Designing a minibinder against region 4 of sigma-70

Lysines and arginines crowd this site on region 4 of sigma-70 from an unclassified Butyrivibrio, interspersed with a few acidic side chains and a patch of methionine, tyrosine and leucine. Covering such a surface is a chemical compromise, because burying nonpolar atoms is favorable while stripping water from the charges beside them is costly.

Target sequence: MITGAKTISKYRDFSNKKRVDFILKNYGSIGEYIRSYEEILCDDILEQRAIERRIDKGDTGVRVQTSEKSDPTAMVAVDRVTLEERFSLDNDSDSFMCRDFEINRDARTLKIMKRDFKYVVHAMNMLSQHDRCALGEVLCHEKTLDTIAEEKGIQYESAKMYIYRNRLKVRTLALEFIESACAC

Starting binder sequence: GLTTDEREELAMDAYEASMAALQVLAREEGLSPEELQRRREAIEQAFDDRMAQIEEEADEEEEQQ

Co-folded model of the target and the binder:
């Protein structure tokens, strides 16, 4: 199972081809990774924004200048909903989250990973329903090649090549989508 | 040079050809079940090794770019 901030750093340095291979190797778990790490980044961004607001209010930092007219808990909750909405958008025009360079960089990389995963899913959808289901079940470790062979009434080696060739089709299509988006 | 995809496709073709040839050999020479299984396992291992090698080659090519 993929976890942690090291994964984002590695992903940033991958070529597009290696990114697609990474997504396919982790097809069953990458969606959960993206959701989990997005929550971590949202927490980090909100903490950083709170620090930035304290600095901007001035040199005394601890003085309560705002009266009782705003609820800090309600403001943080609205901030989080807004931030979660920005992470759900497919565009990458919105790169500034806070003043911390590393947090912004990781947030941008996570949005790219979400977009790339969407393109792999689109490539999967270009397969026929039968091919998509068989490949998806194997990529998610829901079925073995032996089970695929039994269901199709074919030899194990034929099922193996059937899956490998469909994975290659998906890789080719996903790369075309990703590279077209990067060229713009 | 061959692309990574082309190298993988050639490996898949070689695997299928090797398995087809083994079936013919088993029929014509009357291989024991044990010899047939041993040869199947060798072909499976050779394919897995080749695919791992292709992945390693692709990683090395990216590092040089």
């Amino acid at each position: 199972m993929i976890t942690g901030a090291k994964t984002i750093s590695k992903y940033r340095d991958f070529s597009n081809k290696k990114r697609v291979d990474f997504i396919l190797k982790n097809y069953g778990s990458i969606g959960e990774y993206i959701r989990s790490y997005e929550e971590i980044l949202c927490d980090d961004i909100l903490e950083q924004r709170a620090i930035e607001r304290r600095i901007d209010k001035g040199d005394t930092g601890v003085r309560v200048q705002t009266s009782e007219k705003s609820d800090p808990t309600a403001m943080v909750a609205v901030d989080r909903v807004t931030l979660e909405e920005r992470f759900s958008l497919d565009n990458d025009s919105d790169s500034f989250m806070c003043r911390d360079f590393e947090i912004n960089r990781d947030a941008r990389t996570l949005k790219i990973m979400k977009r790339d995963f969407k393109y792999v899913v689109h490539a999967m959808n270009m397969l026929s329903q039968h091919d998509r289901c068989a490949l998806g079940e194997v990529l998610c470790h829901e079925k073995t090649l032996d089970t695929i062979a039994e269901e199709k009434g074919i030899q194990y080696e034929s099922a193996k090549m059937y899956i490998y060739r469909n994975r290659l089709k998906v890789r080719t299509l996903a790369l075309e989508f990703i590279e077209s988006a990067c060229a713009c | 040079g061959l692309t990574t995809d082309e190298r993988e496709e050639l490996a898949m073709d070689a695997y299928e050809a090797s398995m087809a040839a083994l079936q013919v050999l088993a029929r014509e020479e009357g291989l024991s079940p044990e010899e047939l299984q041993r040869r199947r396992e060798a072909i499976e291992q050779a394919f897995d090794d080749r695919m791992a090698q292709i992945e390693e080659e692709a990683d090395e090519e990216e590092e040089q770019q």

The 65-residue binder met the target with two helices. All structures and binding outcomes described here were computed, and none was measured.

Trial 1 made the swap Y15W in helix 1, which was predicted to weaken binding. Tryptophan lay against target E157 and M161, as tyrosine had. However, binder E9 lost contact with target L168, binder E16 left target M161, and the salt bridge from binder R40 to target E157 broke. The larger ring may have disturbed the surrounding fit.

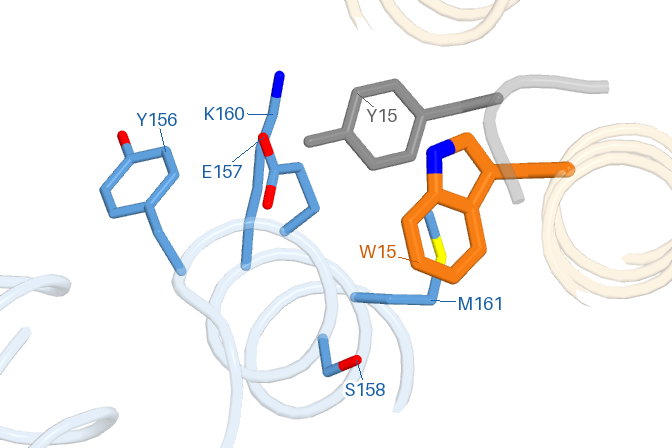
Y15W near target E157 and M161, with the old side chain in gray, the new one in orange and target residues in blue. Here and below, any dashes link polar atoms that lie close in one sampled model; the text follows the consensus of the predictions, so the two can differ.

Trial 2 applied D5M/E55I to the starting design, and predicted affinity decreased. In helix 1, M5 kept the contact with target L168 but lost the aspartate's salt bridge to R171 and hydrogen bond to T172. In helix 2, I55 only grazed target D21 and R171, whereas E55 had paired with target K25. Losing these polar links probably hurt, though neither swap was tested alone.

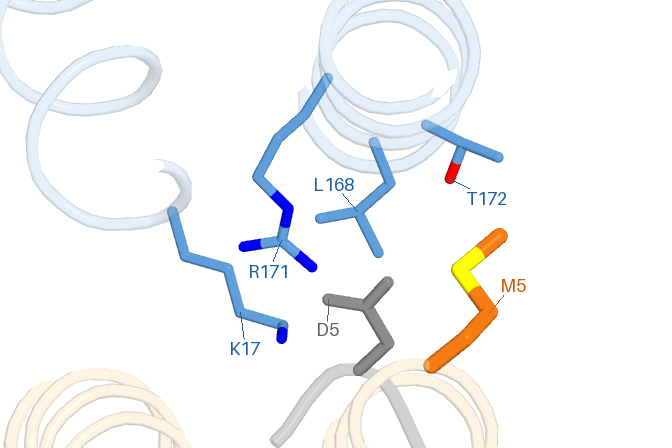
D5M near target K17, L168, R171 and T172.

With E8Q in trial 3, the design was predicted to bind worse. Neutralizing this helix 1 residue exchanged a salt bridge to target R171 for contact with target L168, and binder D5 also lost its bridge to R171. New bridges from helix 2 to target K17 and R171 apparently did not compensate, suggesting that the charge at position 8 mattered.

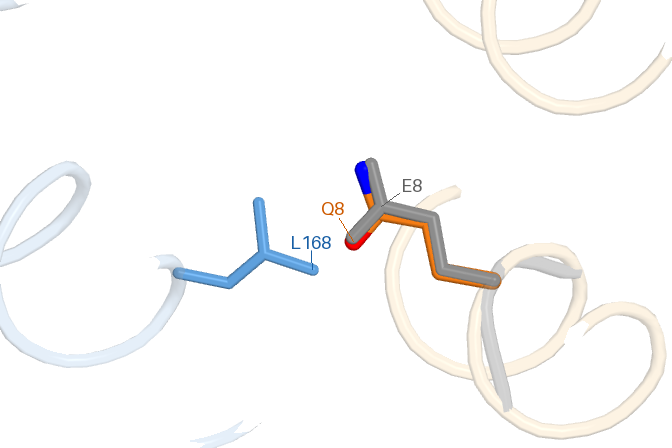
E8Q beside target L168, with the old binder laid onto the new pose.

Trial 4 combined D5T/E16W/E55D/E62K, and predicted affinity was far lower. The original acids had engaged target R171, R165, K25 and S15, respectively. The variant could not be placed reliably, so its contacts were unknown. Removing acids and adding a lysine plausibly suited this basic surface poorly.

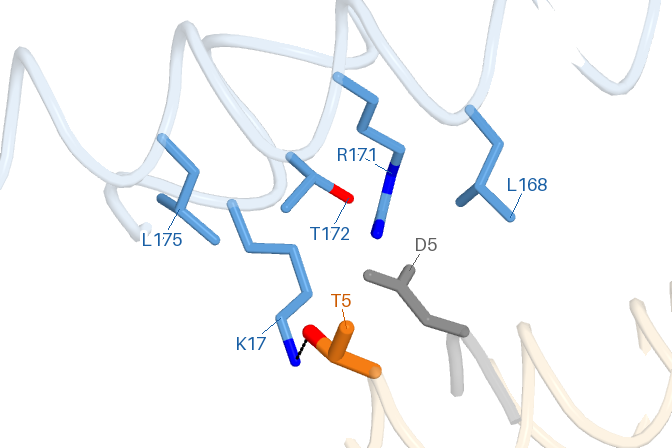
D5T near target K17, L168, R171 and T172.

Trial 5 introduced E44D/A58S in helix 2, and the pair was predicted to strengthen binding. The shorter D44 kept the salt bridge to target K160 and also nestled against that lysine. S58 formed a hydrogen bond to target K17, where alanine had made no lasting contact. Either change could have supplied the gain, and both were carried forward in the best design so far.

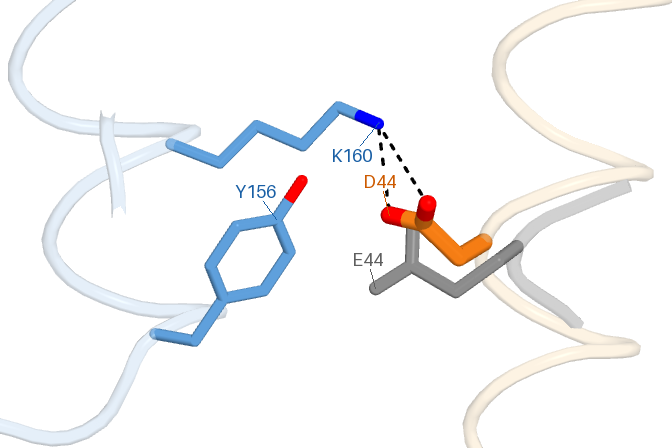
E44D beside target Y156 and K160.

S58Y, in trial 6, left predicted affinity about the same. Tyrosine rested against target K17 and hydrogen-bonded to target S15, replacing the serine's bond to K17. Elsewhere, binder Q23 lost a hydrogen bond to target Q155, and binder D44 lost its close fit against target K160. Gains and losses may have canceled, and serine stayed.

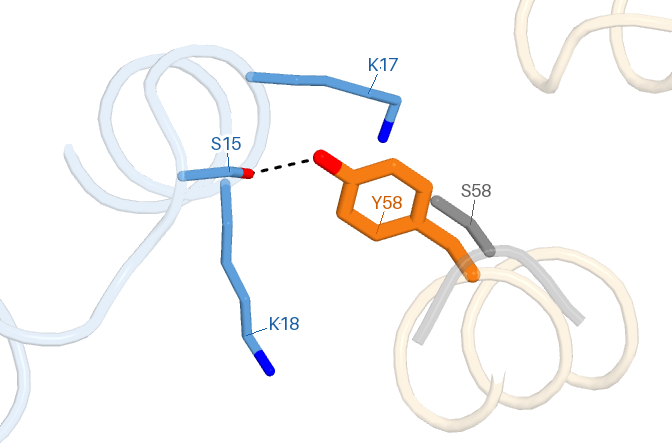
S58Y near target S15, K17 and K18.

Trial 7 made the swaps T4Y/E8D/E16W/D48Q, and predicted affinity decreased sharply. The binder took a different pose, with its Y4 at target K18 and D21 instead of K17, and its D8 bridging target K17 and R171. W16 lost the glutamate's contacts with target M161 and R165, while Q48 traded a salt bridge to target K160 for contact with Y164. The lost charge pairs may have helped set the earlier orientation.

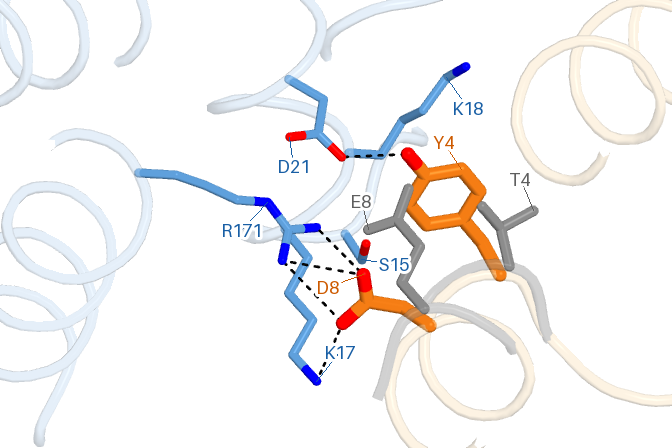
T4Y and E8D near target K17, K18, D21 and R171, with the old binder laid onto the new pose.

The variant in trial 8, E8D/Y15R/E55K/E62D, was predicted to bind worse. The pose changed, and none of the new side chains held a steady contact. Gone were the salt bridges from positions 8 and 55 to target R171 and K25, the tyrosine's cover over target E157 and M161, and the hold of position 62 on target S15 and K18. Shorter acids and added positive charge could both have contributed.

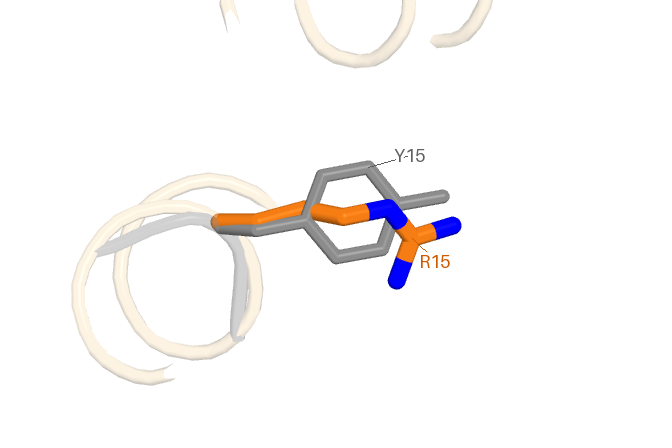
Y15R with the old binder laid onto the new pose and no target residue close enough to draw.

Trial 9 tested R40K in helix 2, and predicted affinity increased. Lysine made the same salt bridge to target E157 as arginine, while binder Q23 lost its hydrogen bond to target Q155. These contacts did not explain the gain. K40 joined D44 and S58 in the best design so far.

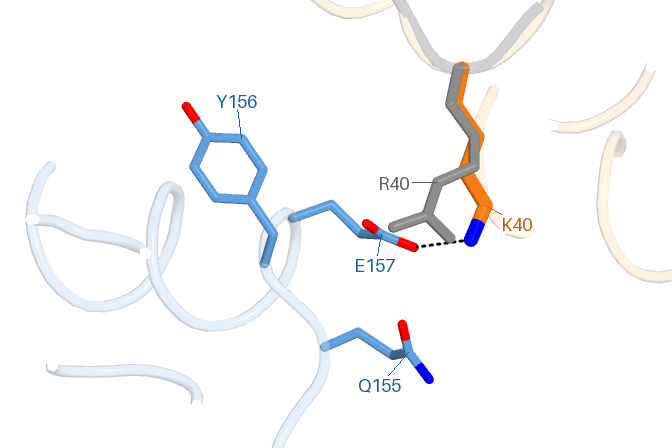
R40K near target Q155, Y156 and E157.

Trial 10 brought in E9I/E56R/S58W/E61R, giving a design predicted to bind better. Serine 58 had by then only brushed target K17, whereas tryptophan spread across target K17, K18, D21 and R171. A broad indole can lie along lysine and arginine side chains, making it a plausible contributor, although it was not isolated. I9 touched target L168 as glutamate had, and R56 and R61 made no lasting target contact. Binder D5 gained a bridge to target K17 but lost its bond to T172, and binder E62 added contacts with target K18 and the S15 backbone. All four swaps were kept.

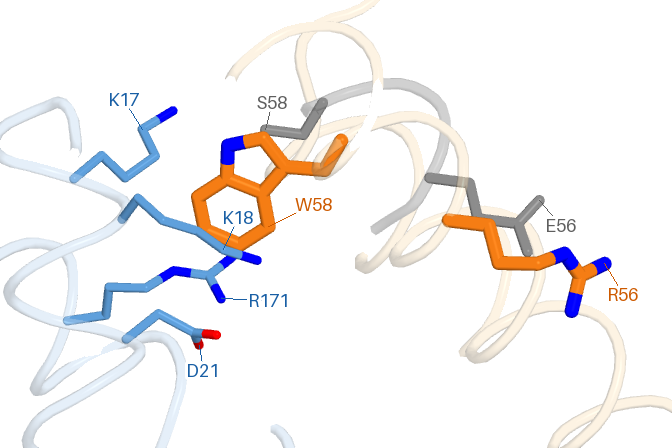
S58W and E56R, with target K17, K18, D21 and R171.

In trial 11, D13W/M19R/F47T/W58M was predicted to weaken binding greatly. No dependable pose emerged. Previously, binder D13 had paired with target R165, binder M19 had leaned on target E157, and the rings at 47 and 58 had covered the patches around target Y164 and K17. Losing both rings along with a salt bridge probably removed too much support.

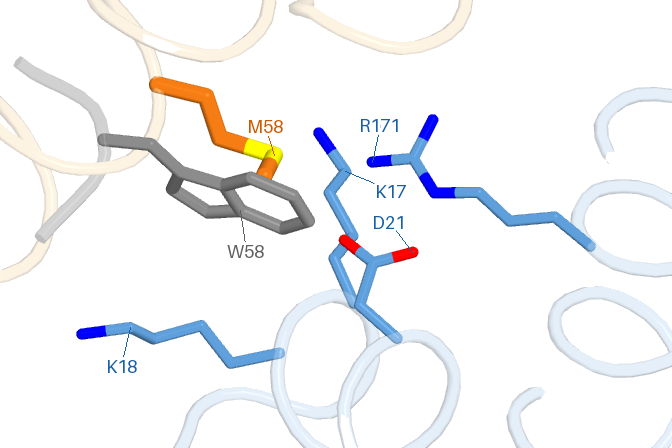
W58M near target K17, K18, D21 and R171.

Trial 12 paired E8T/K40Y, and predicted affinity was much lower. The swaps removed the charges that had bridged to target R171 and E157, one on each binder helix. The variant's placement was too uncertain to read new contacts, but neither neutral side chain could have re-formed those salt bridges.

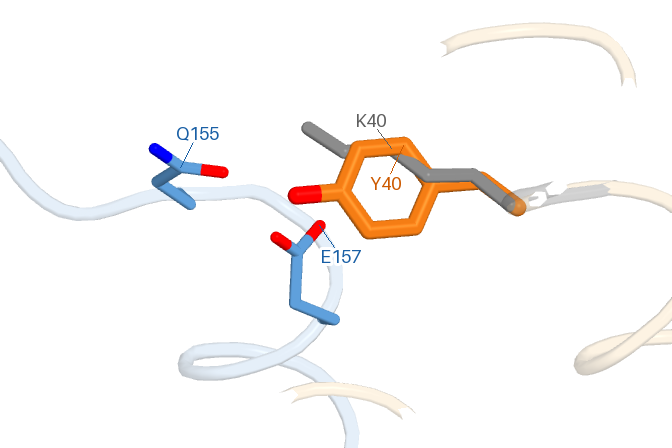
K40Y near target Q155 and E157, with the variant laid onto the earlier design's pose.

E62W, near the end of helix 2, was predicted to weaken binding in trial 13. Glutamate had hydrogen-bonded to the side chain and backbone of target S15 and touched K18. Tryptophan instead lay on target F14 and S15 and bonded to the backbone of target D13. Binder W58 also lost contact with target K18 and D21, so a second bulky ring one turn away may have unsettled the first.

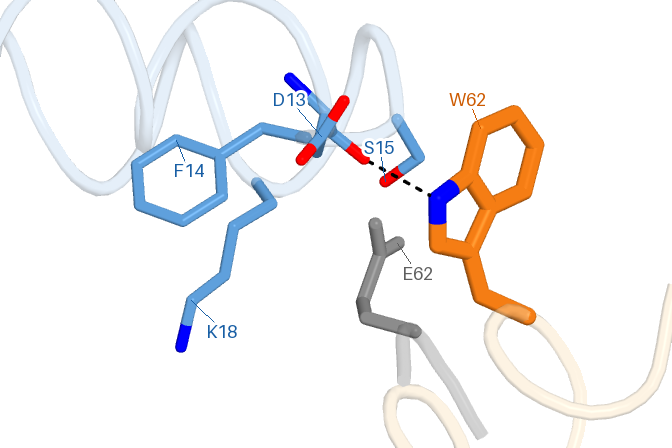
E62W beside target D13, F14, S15 and K18.

Trial 14 placed E8A/D13K in helix 1, and the design was predicted to bind far worse. A8 lost the bridge to target R171 and only skimmed L168. K13 found no steady partner, whereas aspartate had paired with target R165. Binder W58 also slipped off target K18 and D21. Removing one negative charge and reversing another likely spoiled the match to the target's arginines.

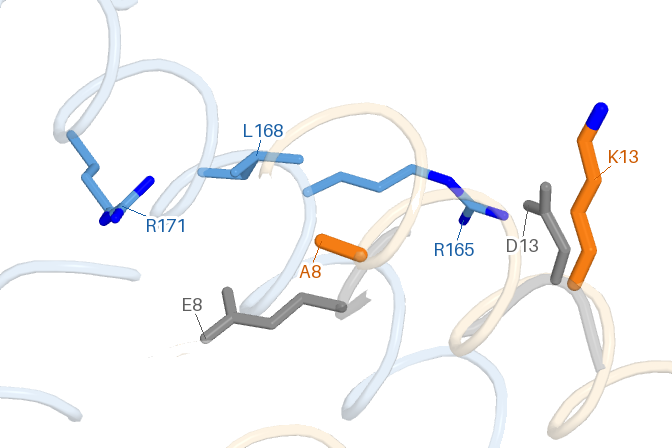
E8A and D13K near target R165, L168 and R171.

After F47I in trial 15, predicted affinity was lower. In the middle of helix 2, phenylalanine had sat firmly against target K160, M161 and Y164, which isoleucine scarcely reached. The bridge from binder K40 to target E157 also disappeared. Nonpolar character alone seemed insufficient without the ring's reach and flat face.

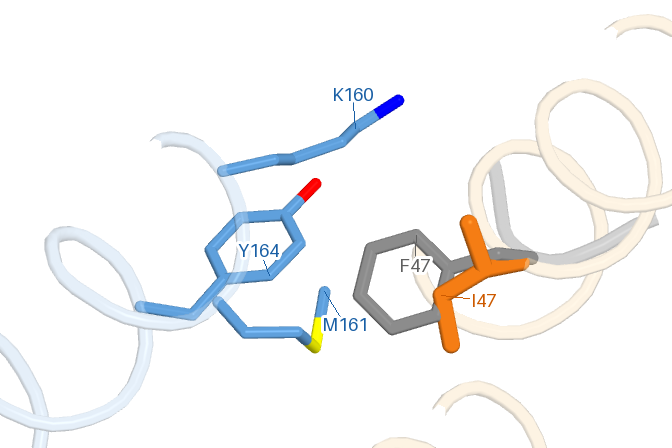
F47I beside target K160, M161 and Y164.

Trial 16 tested I9T in helix 1, with essentially no change in predicted affinity. Isoleucine had rested on target L168, while threonine made only glancing contact with target R165 and L168. Close packing here therefore appeared to contribute little. Isoleucine was retained.

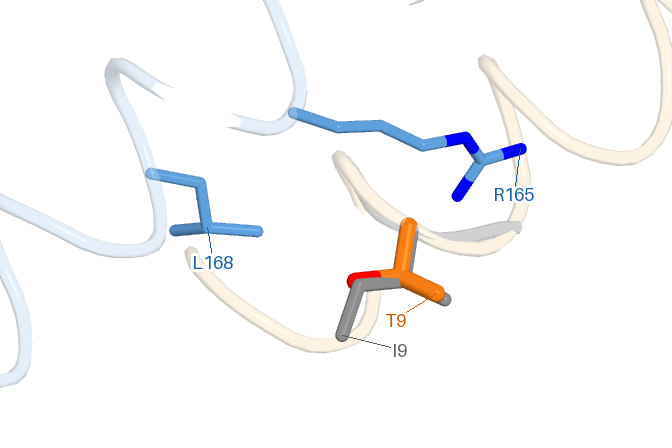
I9T near target R165 and L168.

The best design overall came from trial 10 and was predicted to bind far better than the start, with a confidently modelled interface. It carried E9I/R40K/E44D/E56R/A58W/E61R.

Final binder sequence: GLTTDEREILAMDAYEASMAALQVLAREEGLSPEELQRRKEAIDQAFDDRMAQIEREWDEREEQQ

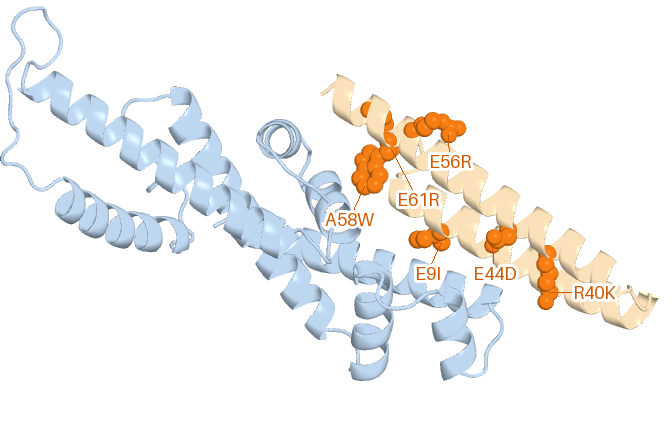
The whole final complex, with the target in pale blue, the binder in pale orange and side chains that differ from the start as orange spheres.

The predictions favored a binder with a nonpolar center surrounded by acids. Binder M12, Y15, M19, F47 and M51 covered the target surface around E157, M161 and Y164, with tyrosine preferred to tryptophan at 15 and phenylalanine to isoleucine at 47. Around them, binder D5 and E8 paired with target R171, binder D13 and E16 with target R165, binder D44 and D48 with target K160, and binder E55 and D59 with target K25 and K18. Among these acids, only E8 was tested alone.

The favored design also offered lysine at 40 to target E157, a hydrogen-bonding glutamate at 62 to target S15, and tryptophan at 58 to the patch around target K17, though that ring's own share remained uncertain. Position 9 tolerated a smaller, polar residue. The predictions argued against neutralizing or reversing the interface acids, shrinking F47, or putting tryptophan at 15 or 62.